The target is a bacterial STAS domain-containing protein. Its binding site spans helices, beta strands and loops, mixing hydrophobic side chains with acidic ones.

Target sequence: MENKNFTLNFKTSGTVTIVEFSGYLAAGVTERLVPEVESRLVQGCRNFLFDFRGVTMLESAAVAGILSTTEKIVDERQGYLAFCNLNDVSQRVLEMVGVFLYAGCFDTAEEAIAEMTD

The binder is a nanobody that starts as: DVQLQESGGGLVQAGGSLRLSCAASGSIDSFNVLGWWRQAPGKEREFVARILGRRLINLADSVKGRFTISIDSAENTLALQMNRLKPEDTAVYYCFAFSRGSYWGQGTQVTVSS

Predicted complex (target, then binder):
């Protein structure tokens, strides 16, 4: 069964903007993720946590969007980004494209938020 | 063009401590990502520690509780304090910096004998 549905849920914990990814991450991720992150960046948000707990599949088109968004947060806007709850495959893929040169990686959202809060 | 130079490596007995330093040719405070990576013989380079924006610290699970990453603004260095060293920590340690470009040091050897 092929089902390329995904969700992005944006929420806040203190100064941290949390993006909860769920489902099958494919080409459509970029078209949702980029404008919603840009909106928060324009509002002054600078601390982002990408939570992958619900992710079942990560296609290359979604990886490209995630990388582009990482660069926008960290390089263009001088913000901070971390990932959490990555399965082994997602972590390896993001590592290969160089995301973790620029972003943190934590096991859980709670661990990440504790380091990012204040 | 930024140049990074590691120092402080060497031979140490298991259970011992070492402090690595990384000097930058420009102000260390100008980088929004600073970190340490390491590479053991026959293995891929792996993440050890990073500091984002001088405040967000991320450590690899294998070094938590033993290693501390910090910036010494007075010395203009990134430091890695390594305590309770294990033979598994034996590697070449590389300093990494990012701001508008990625920069790596040449590496410093750490050897932990049993």
């Amino acid at each position: 069964m092929e089902n390329k549905n995904f969700t992005l849920n944006f929420k806040t914990s203190g100064t941290v903007t949390i993006v909860e990814f769920s489902g099958y991450l494919a080409a459509g991720v970029t078209e949702r993720l980029v404008p919603e992150v840009e909106s928060r960046l324009v509002q002054g948000c600078r601390n982002f946590l990408f939570d992958f707990r619900g992710v079942t599949m990560l296609e290359s088109a979604a990886v490209a969007g995630i990388l582009s968004t990482t660069e926008k947060i960290v390089d263009e806007r001088q913000g901070y980004l971390a990932f959490c709850n990555l399965n082994d495959v997602s972590q390896r893929v993001l590592e290969m494209v160089g995301v973790f040169l620029y972003a943190g990686c934590f096991d859980t959202a709670e661990e990440a938020i504790a380091e990012m809060t204040d | 063009d930024v140049q990074l130079q590691e120092s402080g490596g060497g031979l140490v007995q298991a259970g011992g401590s070492l402090r690595l330093s990384c000097a930058a040719s420009g102000s260390i405070d100008s980088f929004n990502v600073l970190g340490w990576w390491r590479q053991a013989p026959g293995k891929e380079r792996e993440f050890v520690a990073r500091i984002l924006g001088r405040r967000l610290i991320n450590l690899a699970d294998s070094v938590k509780g033993r290693f501390t990453i910090s910036i010494d603004s007075a010395e203009n260095t990134l430091a890695l304090q390594m305590n309770r060293l294990k033979p598994e920590d034996t590697a070449v340690y590389y300093c990494f910096a990012f701001s508008r470009g990625s920069y790596w040091g040449q590496g410093t050897q750490v050897t932990v004998s049993s």

Numbering is sequential along each chain and follows no antibody scheme. On the target, helices present Val74, Asp75, Phe100 to Tyr102, Glu111, Glu115 and Met116, while strands present Tyr80 and Gly104 to Phe106. All structures and binding effects here are computed, not measured, and may be mistaken. Each mutant is made from and compared with the incumbent, the best design so far.

Problem: What does changing asparagine 32 to histidine in CDR1 do?

Solution: Predicted binding is essentially unchanged, so the starting design stays. Asn32 hydrogen-bonds to the backbone of target Val74. Histidine bonds to the Gly79 backbone instead and rests against Val74, Gln78, Gly79 and Tyr80, apparently an even trade.

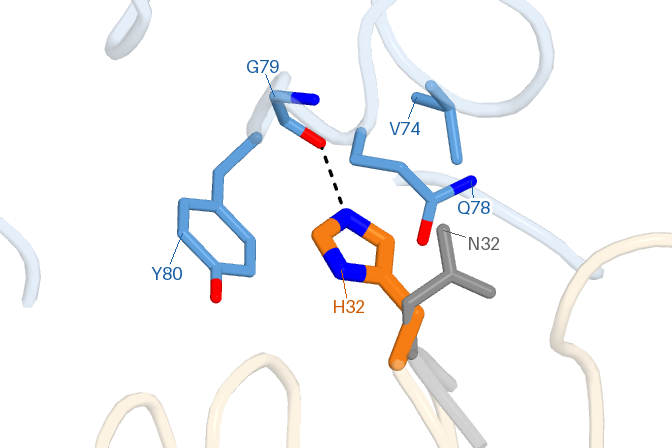
Asparagine 32 (gray) to histidine (orange), with target Val74, Gln78, Gly79 and Tyr80 in blue. In every panel, a dashed line is a polar contact in that particular model; the description keeps to bonds found in a majority of the models.

Problem: How does serine 102 to tyrosine in CDR3 fare?

Solution: It is predicted to weaken binding greatly and is discarded. The binder's serine only grazes target Tyr102. The mutant cannot be placed reliably on the target, so crowding by the ring is only a guess.

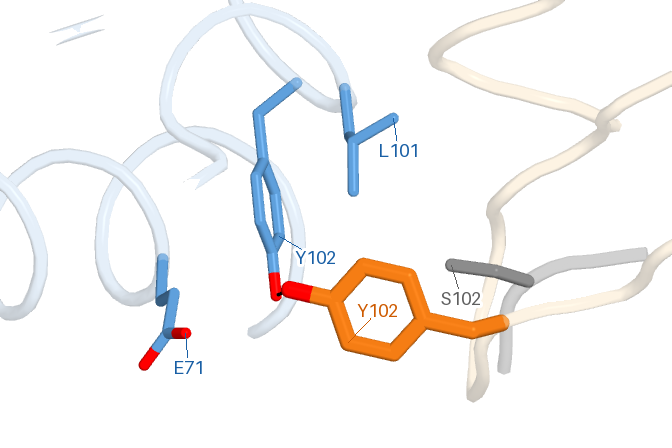
Serine 102 to tyrosine, with target Glu71, Leu101 and Tyr102.

Problem: What follows from leucine 56 to phenylalanine in CDR2?

Solution: Modelled binding holds steady, and leucine stays. Leucine lies against target Phe106 and Met116, whereas the ring meets Tyr80, Glu115 and Met116. Binder Ser99 also gains a hydrogen bond to target Gln78, with no net benefit.

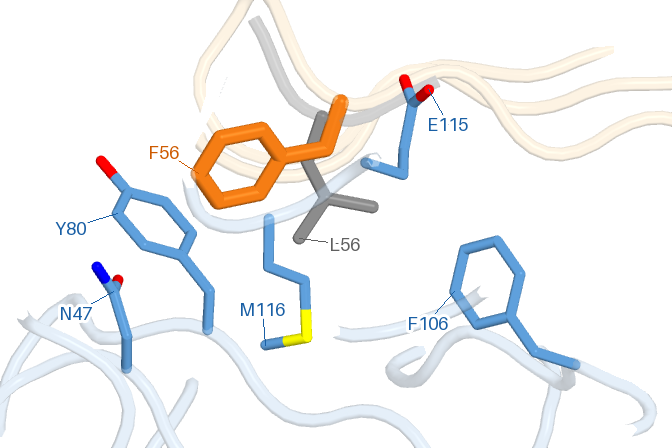
Leucine 56 to phenylalanine, with target Tyr80, Phe106, Glu115 and Met116.

Problem: What is the effect of arginine 50 to leucine in CDR2?

Solution: Much weaker binding is predicted, so arginine stays. It hydrogen-bonds to the backbone of target Phe100 and Ala103 and lies against both, as well as Gly104. Leucine's side chain cannot form such bonds, which may be why the mutant has no dependable pose.

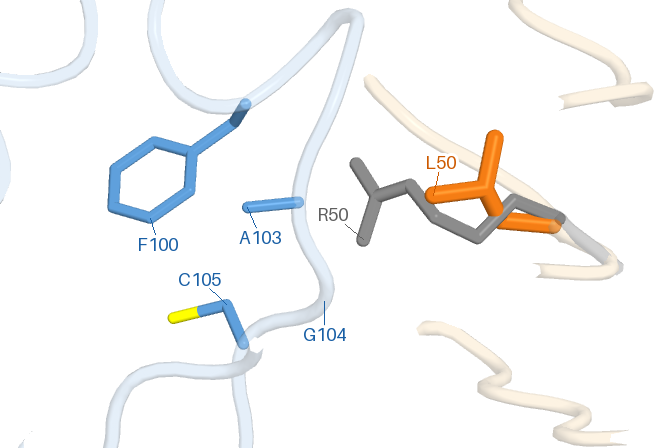
Arginine 50 to leucine, overlaid on the incumbent's pose, with target Phe100, Ala103, Gly104 and Cys105.

Problem: And arginine 50 to asparagine?

Solution: This too is predicted to weaken binding sharply and is dropped. Again no convincing pose emerges. Asparagine can donate hydrogen bonds but is probably too short, suggesting that the position needs both reach and polarity.

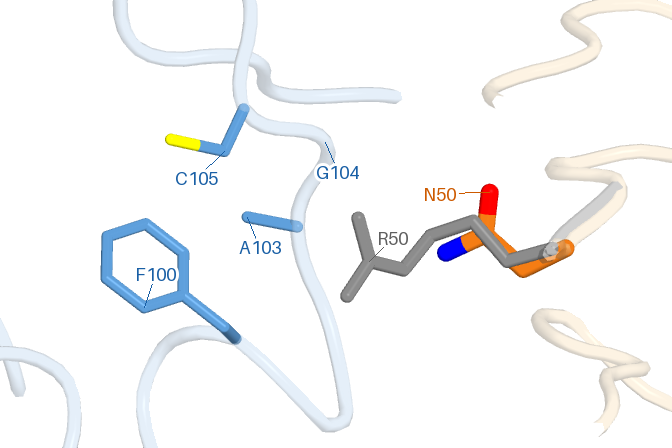
Arginine 50 to asparagine, overlaid on the incumbent's pose, with target Phe100, Ala103, Gly104 and Cys105.

Problem: How does arginine 100 to asparagine in CDR3 compare?

Solution: The mutation is predicted to weaken binding and is not kept. Both side chains only skim target Asp75 and Gln78. Elsewhere, binder Arg55 gains contact with target Asp118, while binder Asn58 loses target Gly104. These contacts offer no clear explanation.

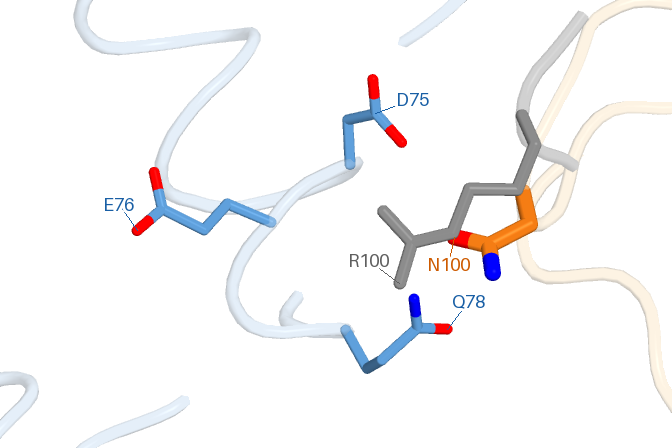
Arginine 100 to asparagine, with target Asp75, Glu76 and Gln78.

Problem: What happens with isoleucine 57 to arginine in CDR2?

Solution: It is predicted to strengthen binding, and this mutant becomes the incumbent. Isoleucine hardly reaches target Phe106 and Glu115, whereas Arg57 hydrogen-bonds to Glu115 through its own backbone. Binder Asn32 also gains contact with target Tyr80. A small loop shift may be responsible, perhaps helped by positive charge near an acidic surface.

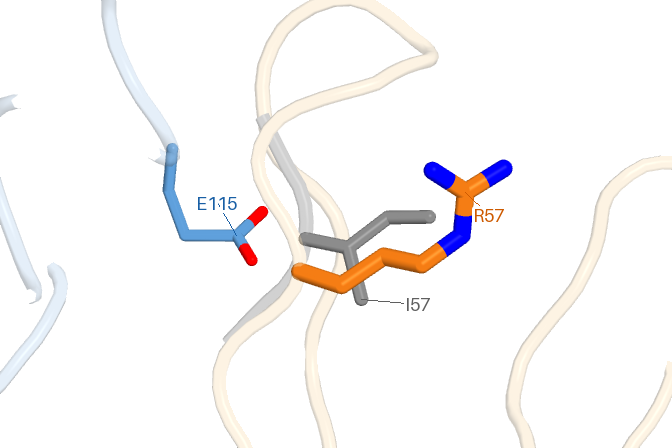
Isoleucine 57 to arginine, with target Glu115.

Problem: With Arg57 in place, what does asparagine 32 to histidine do?

Solution: No real change in binding is predicted, and the incumbent stands. Histidine again swaps a hydrogen bond to the target's Val74 backbone for one to Gly79, and its broader contact seems to add little.

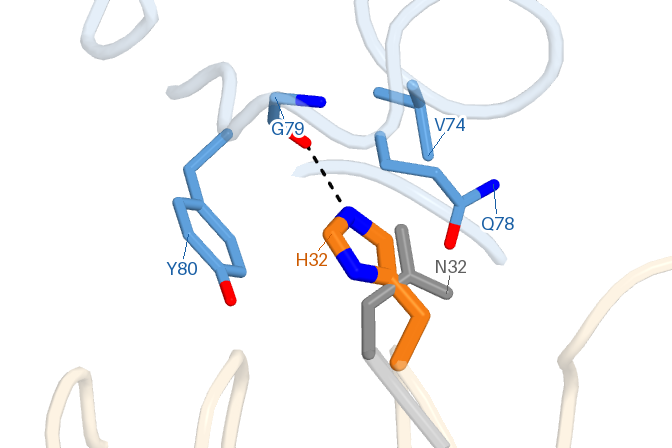
Asparagine 32 to histidine, with target Val74, Gln78, Gly79 and Tyr80.

Problem: How does phenylalanine 98 to leucine in CDR3 fare?

Solution: Computed binding is about level, so phenylalanine stays. Its ring touches target Val74, Asp75 and Tyr102, of which leucine keeps only Tyr102. Binder Asn32 and Trp37 also lose contact with target Tyr80 and Phe100, respectively. New hydrogen bonds may compensate, from Asn32 to target Gln78 and from the binder's Arg100 backbone to target Asp75.

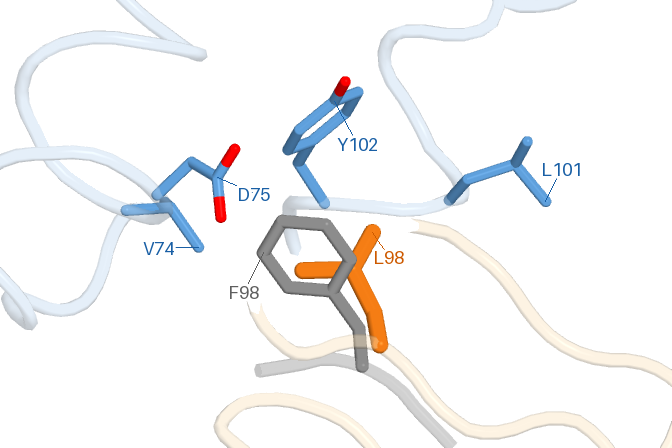
Phenylalanine 98 to leucine, with target Val74, Asp75, Leu101 and Tyr102.

Problem: What comes of arginine 100 to tyrosine in CDR3?

Solution: The mutant is expected to bind about as well, and arginine is retained. Tyrosine settles against target Gln78, which arginine only brushes. Since neutral tyrosine is tolerated, lost charge alone seems unlikely to explain the asparagine result here.

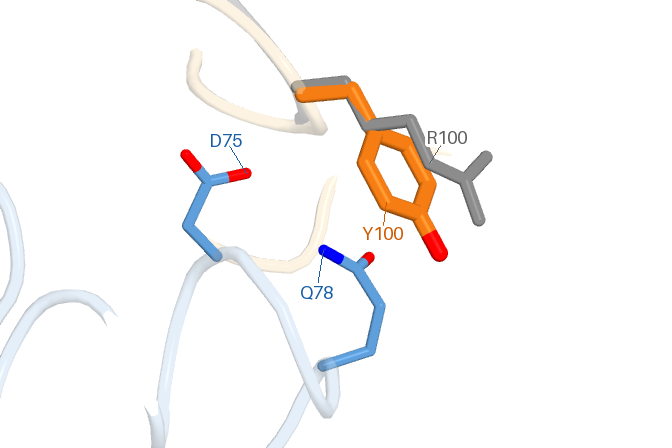
Arginine 100 to tyrosine, with target Asp75 and Gln78.

Problem: What is the effect of asparagine 58 to tyrosine in CDR2?

Solution: Binding is predicted to weaken severely, so asparagine stays. It sits against target Gly104 and Phe106 and hydrogen-bonds to the Cys105 backbone. The mutant lacks a trustworthy pose, plausibly because a bulky ring cannot fit so close to the strand.

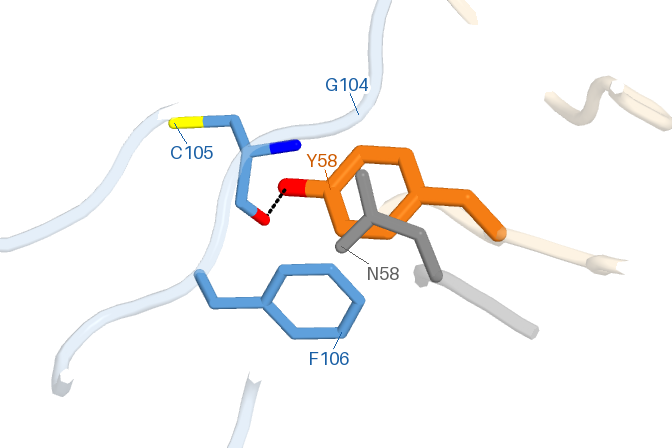
Asparagine 58 to tyrosine, with target Gly104, Cys105 and Phe106.

Problem: What about glycine 53 to threonine in CDR2?

Solution: A large predicted weakening of binding rules it out. Glycine makes only marginal contact with target Tyr80, and the mutant's placement is uncertain. The contacts do not explain this, though the loop may need glycine's small size or backbone freedom.

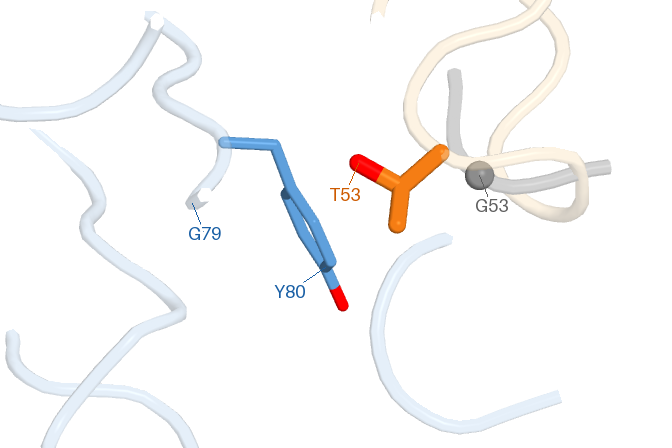
Glycine 53 to threonine, with target Gly79 and Tyr80.

Problem: How does leucine 56 to isoleucine in CDR2 compare?

Solution: It is predicted to strengthen binding greatly and joins Arg57 in the incumbent. Leucine here touches target Phe106, Glu115 and Met116, while isoleucine lies against Tyr80 and Met116. Phenylalanine also reached Tyr80, in the starting design, without benefit, so the gain may come from how isoleucine's beta-branched shape fits or steadies the loop.

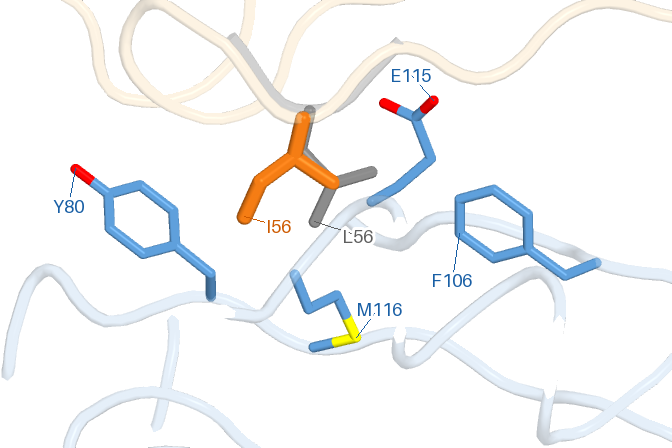
Leucine 56 to isoleucine, with target Tyr80, Phe106, Glu115 and Met116.

Problem: With Ile56 and Arg57 present, what does asparagine 32 to histidine do?

Solution: Once more, predicted binding hardly moves, and asparagine stays. The hydrogen bond shifts from the backbone of target Val74 to that of Gly79 as before, suggesting that either arrangement serves.

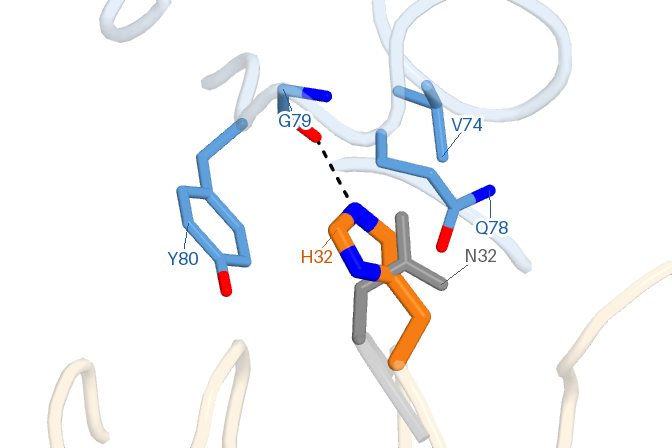
Asparagine 32 to histidine, with target Val74, Gln78, Gly79 and Tyr80.

Problem: What follows from serine 102 to threonine in CDR3?

Solution: The mutation is predicted to leave binding much the same and is not adopted. Both residues just graze target Tyr102. This binder position seems to accept an extra methyl group, though not tyrosine's ring.

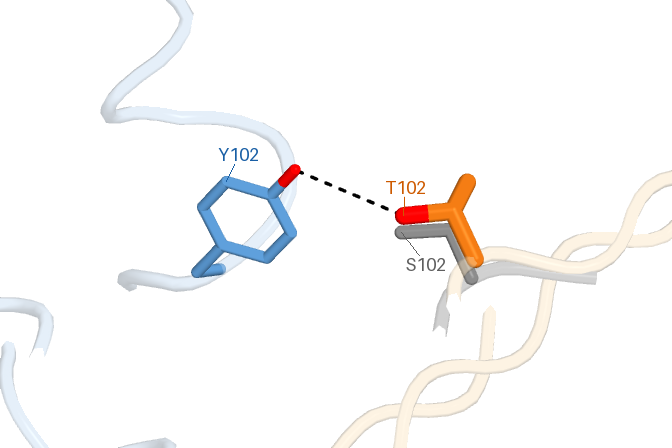
Serine 102 to threonine, with target Tyr102.

Problem: How does leucine 52 to tyrosine in CDR2 fare?

Solution: Far weaker binding is predicted, and leucine stays. Tyrosine keeps leucine's contact with target Tyr80 and adds Tyr102, Ala103 and Gly104, hydrogen-bonding to their backbones. However, binder Arg55 loses a salt bridge to target Asp118. That loss or crowding near binder Arg50 may contribute, but the contacts do not fully explain the drop.

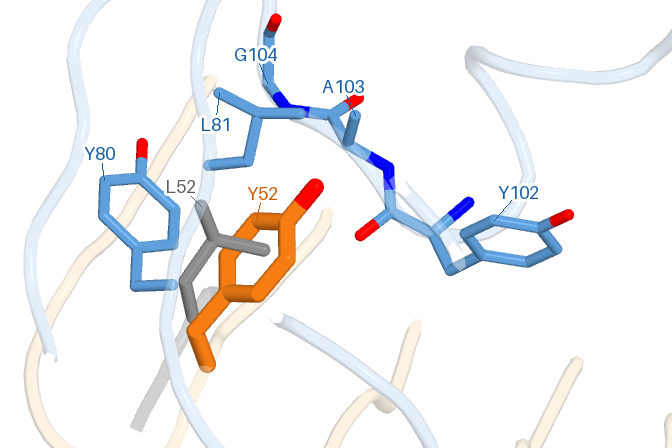
Leucine 52 to tyrosine, with target Tyr80, Tyr102, Ala103 and Gly104.

Problem: What happens with phenylalanine 98 to tyrosine in CDR3?

Solution: This mutation is predicted to strengthen binding and is kept. The ring gives up target Val74 but still meets Asp75 and Tyr102, and it now hydrogen-bonds to Asp75. That bond, unavailable to phenylalanine or leucine side chains, probably helps. Binder Asn32 also moves its hydrogen bond from target Val74 to Gln78, and binder Leu52 and Arg100 gain contact with target Ala103 and Asp75, respectively.

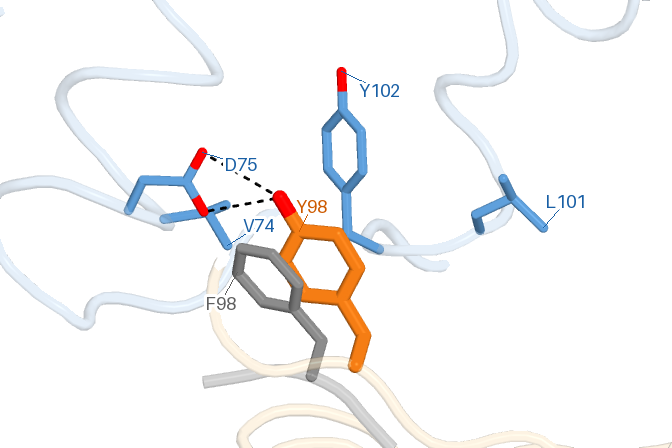
Phenylalanine 98 to tyrosine, with target Val74, Asp75, Leu101 and Tyr102.

The best design overall carries leucine 56 to isoleucine, isoleucine 57 to arginine and phenylalanine 98 to tyrosine. It is predicted to bind far more strongly than the start, with a confidently modelled interface.

Final sequence: DVQLQESGGGLVQAGGSLRLSCAASGSIDSFNVLGWWRQAPGKEREFVARILGRRIRNLADSVKGRFTISIDSAENTLALQMNRLKPEDTAVYYCFAYSRGSYWGQGTQVTVSS

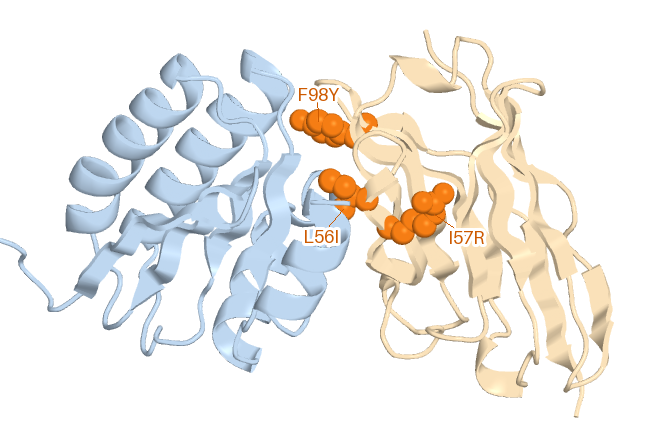
The final complex, with the target pale blue, the binder pale orange and the mutated side chains as orange spheres.

Against this target, the predictions favor a CDR2 that hydrogen-bonds to exposed backbone: long Arg50 reaches target Phe100 and Ala103, and compact Asn58 reaches Cys105. They also favor beta-branched, hydrophobic Ile56 against target Tyr80 and Met116, Arg57 beside target Glu115, and an aromatic hydrogen-bond donor, Tyr98, facing target Asp75. Among untested binder positions, Trp37, Phe96 and Trp104 surround target Leu101, Val33 meets target Tyr102, and Lys64 pairs with target Asp107 and Glu111.

Binder position 32 tolerates histidine, and position 100 accepts tyrosine better than asparagine. The predictions argue against shortening Arg50, replacing Gly53 with threonine, or putting tyrosine at binder positions 52, 58 or 102, even where the larger residue adds contacts.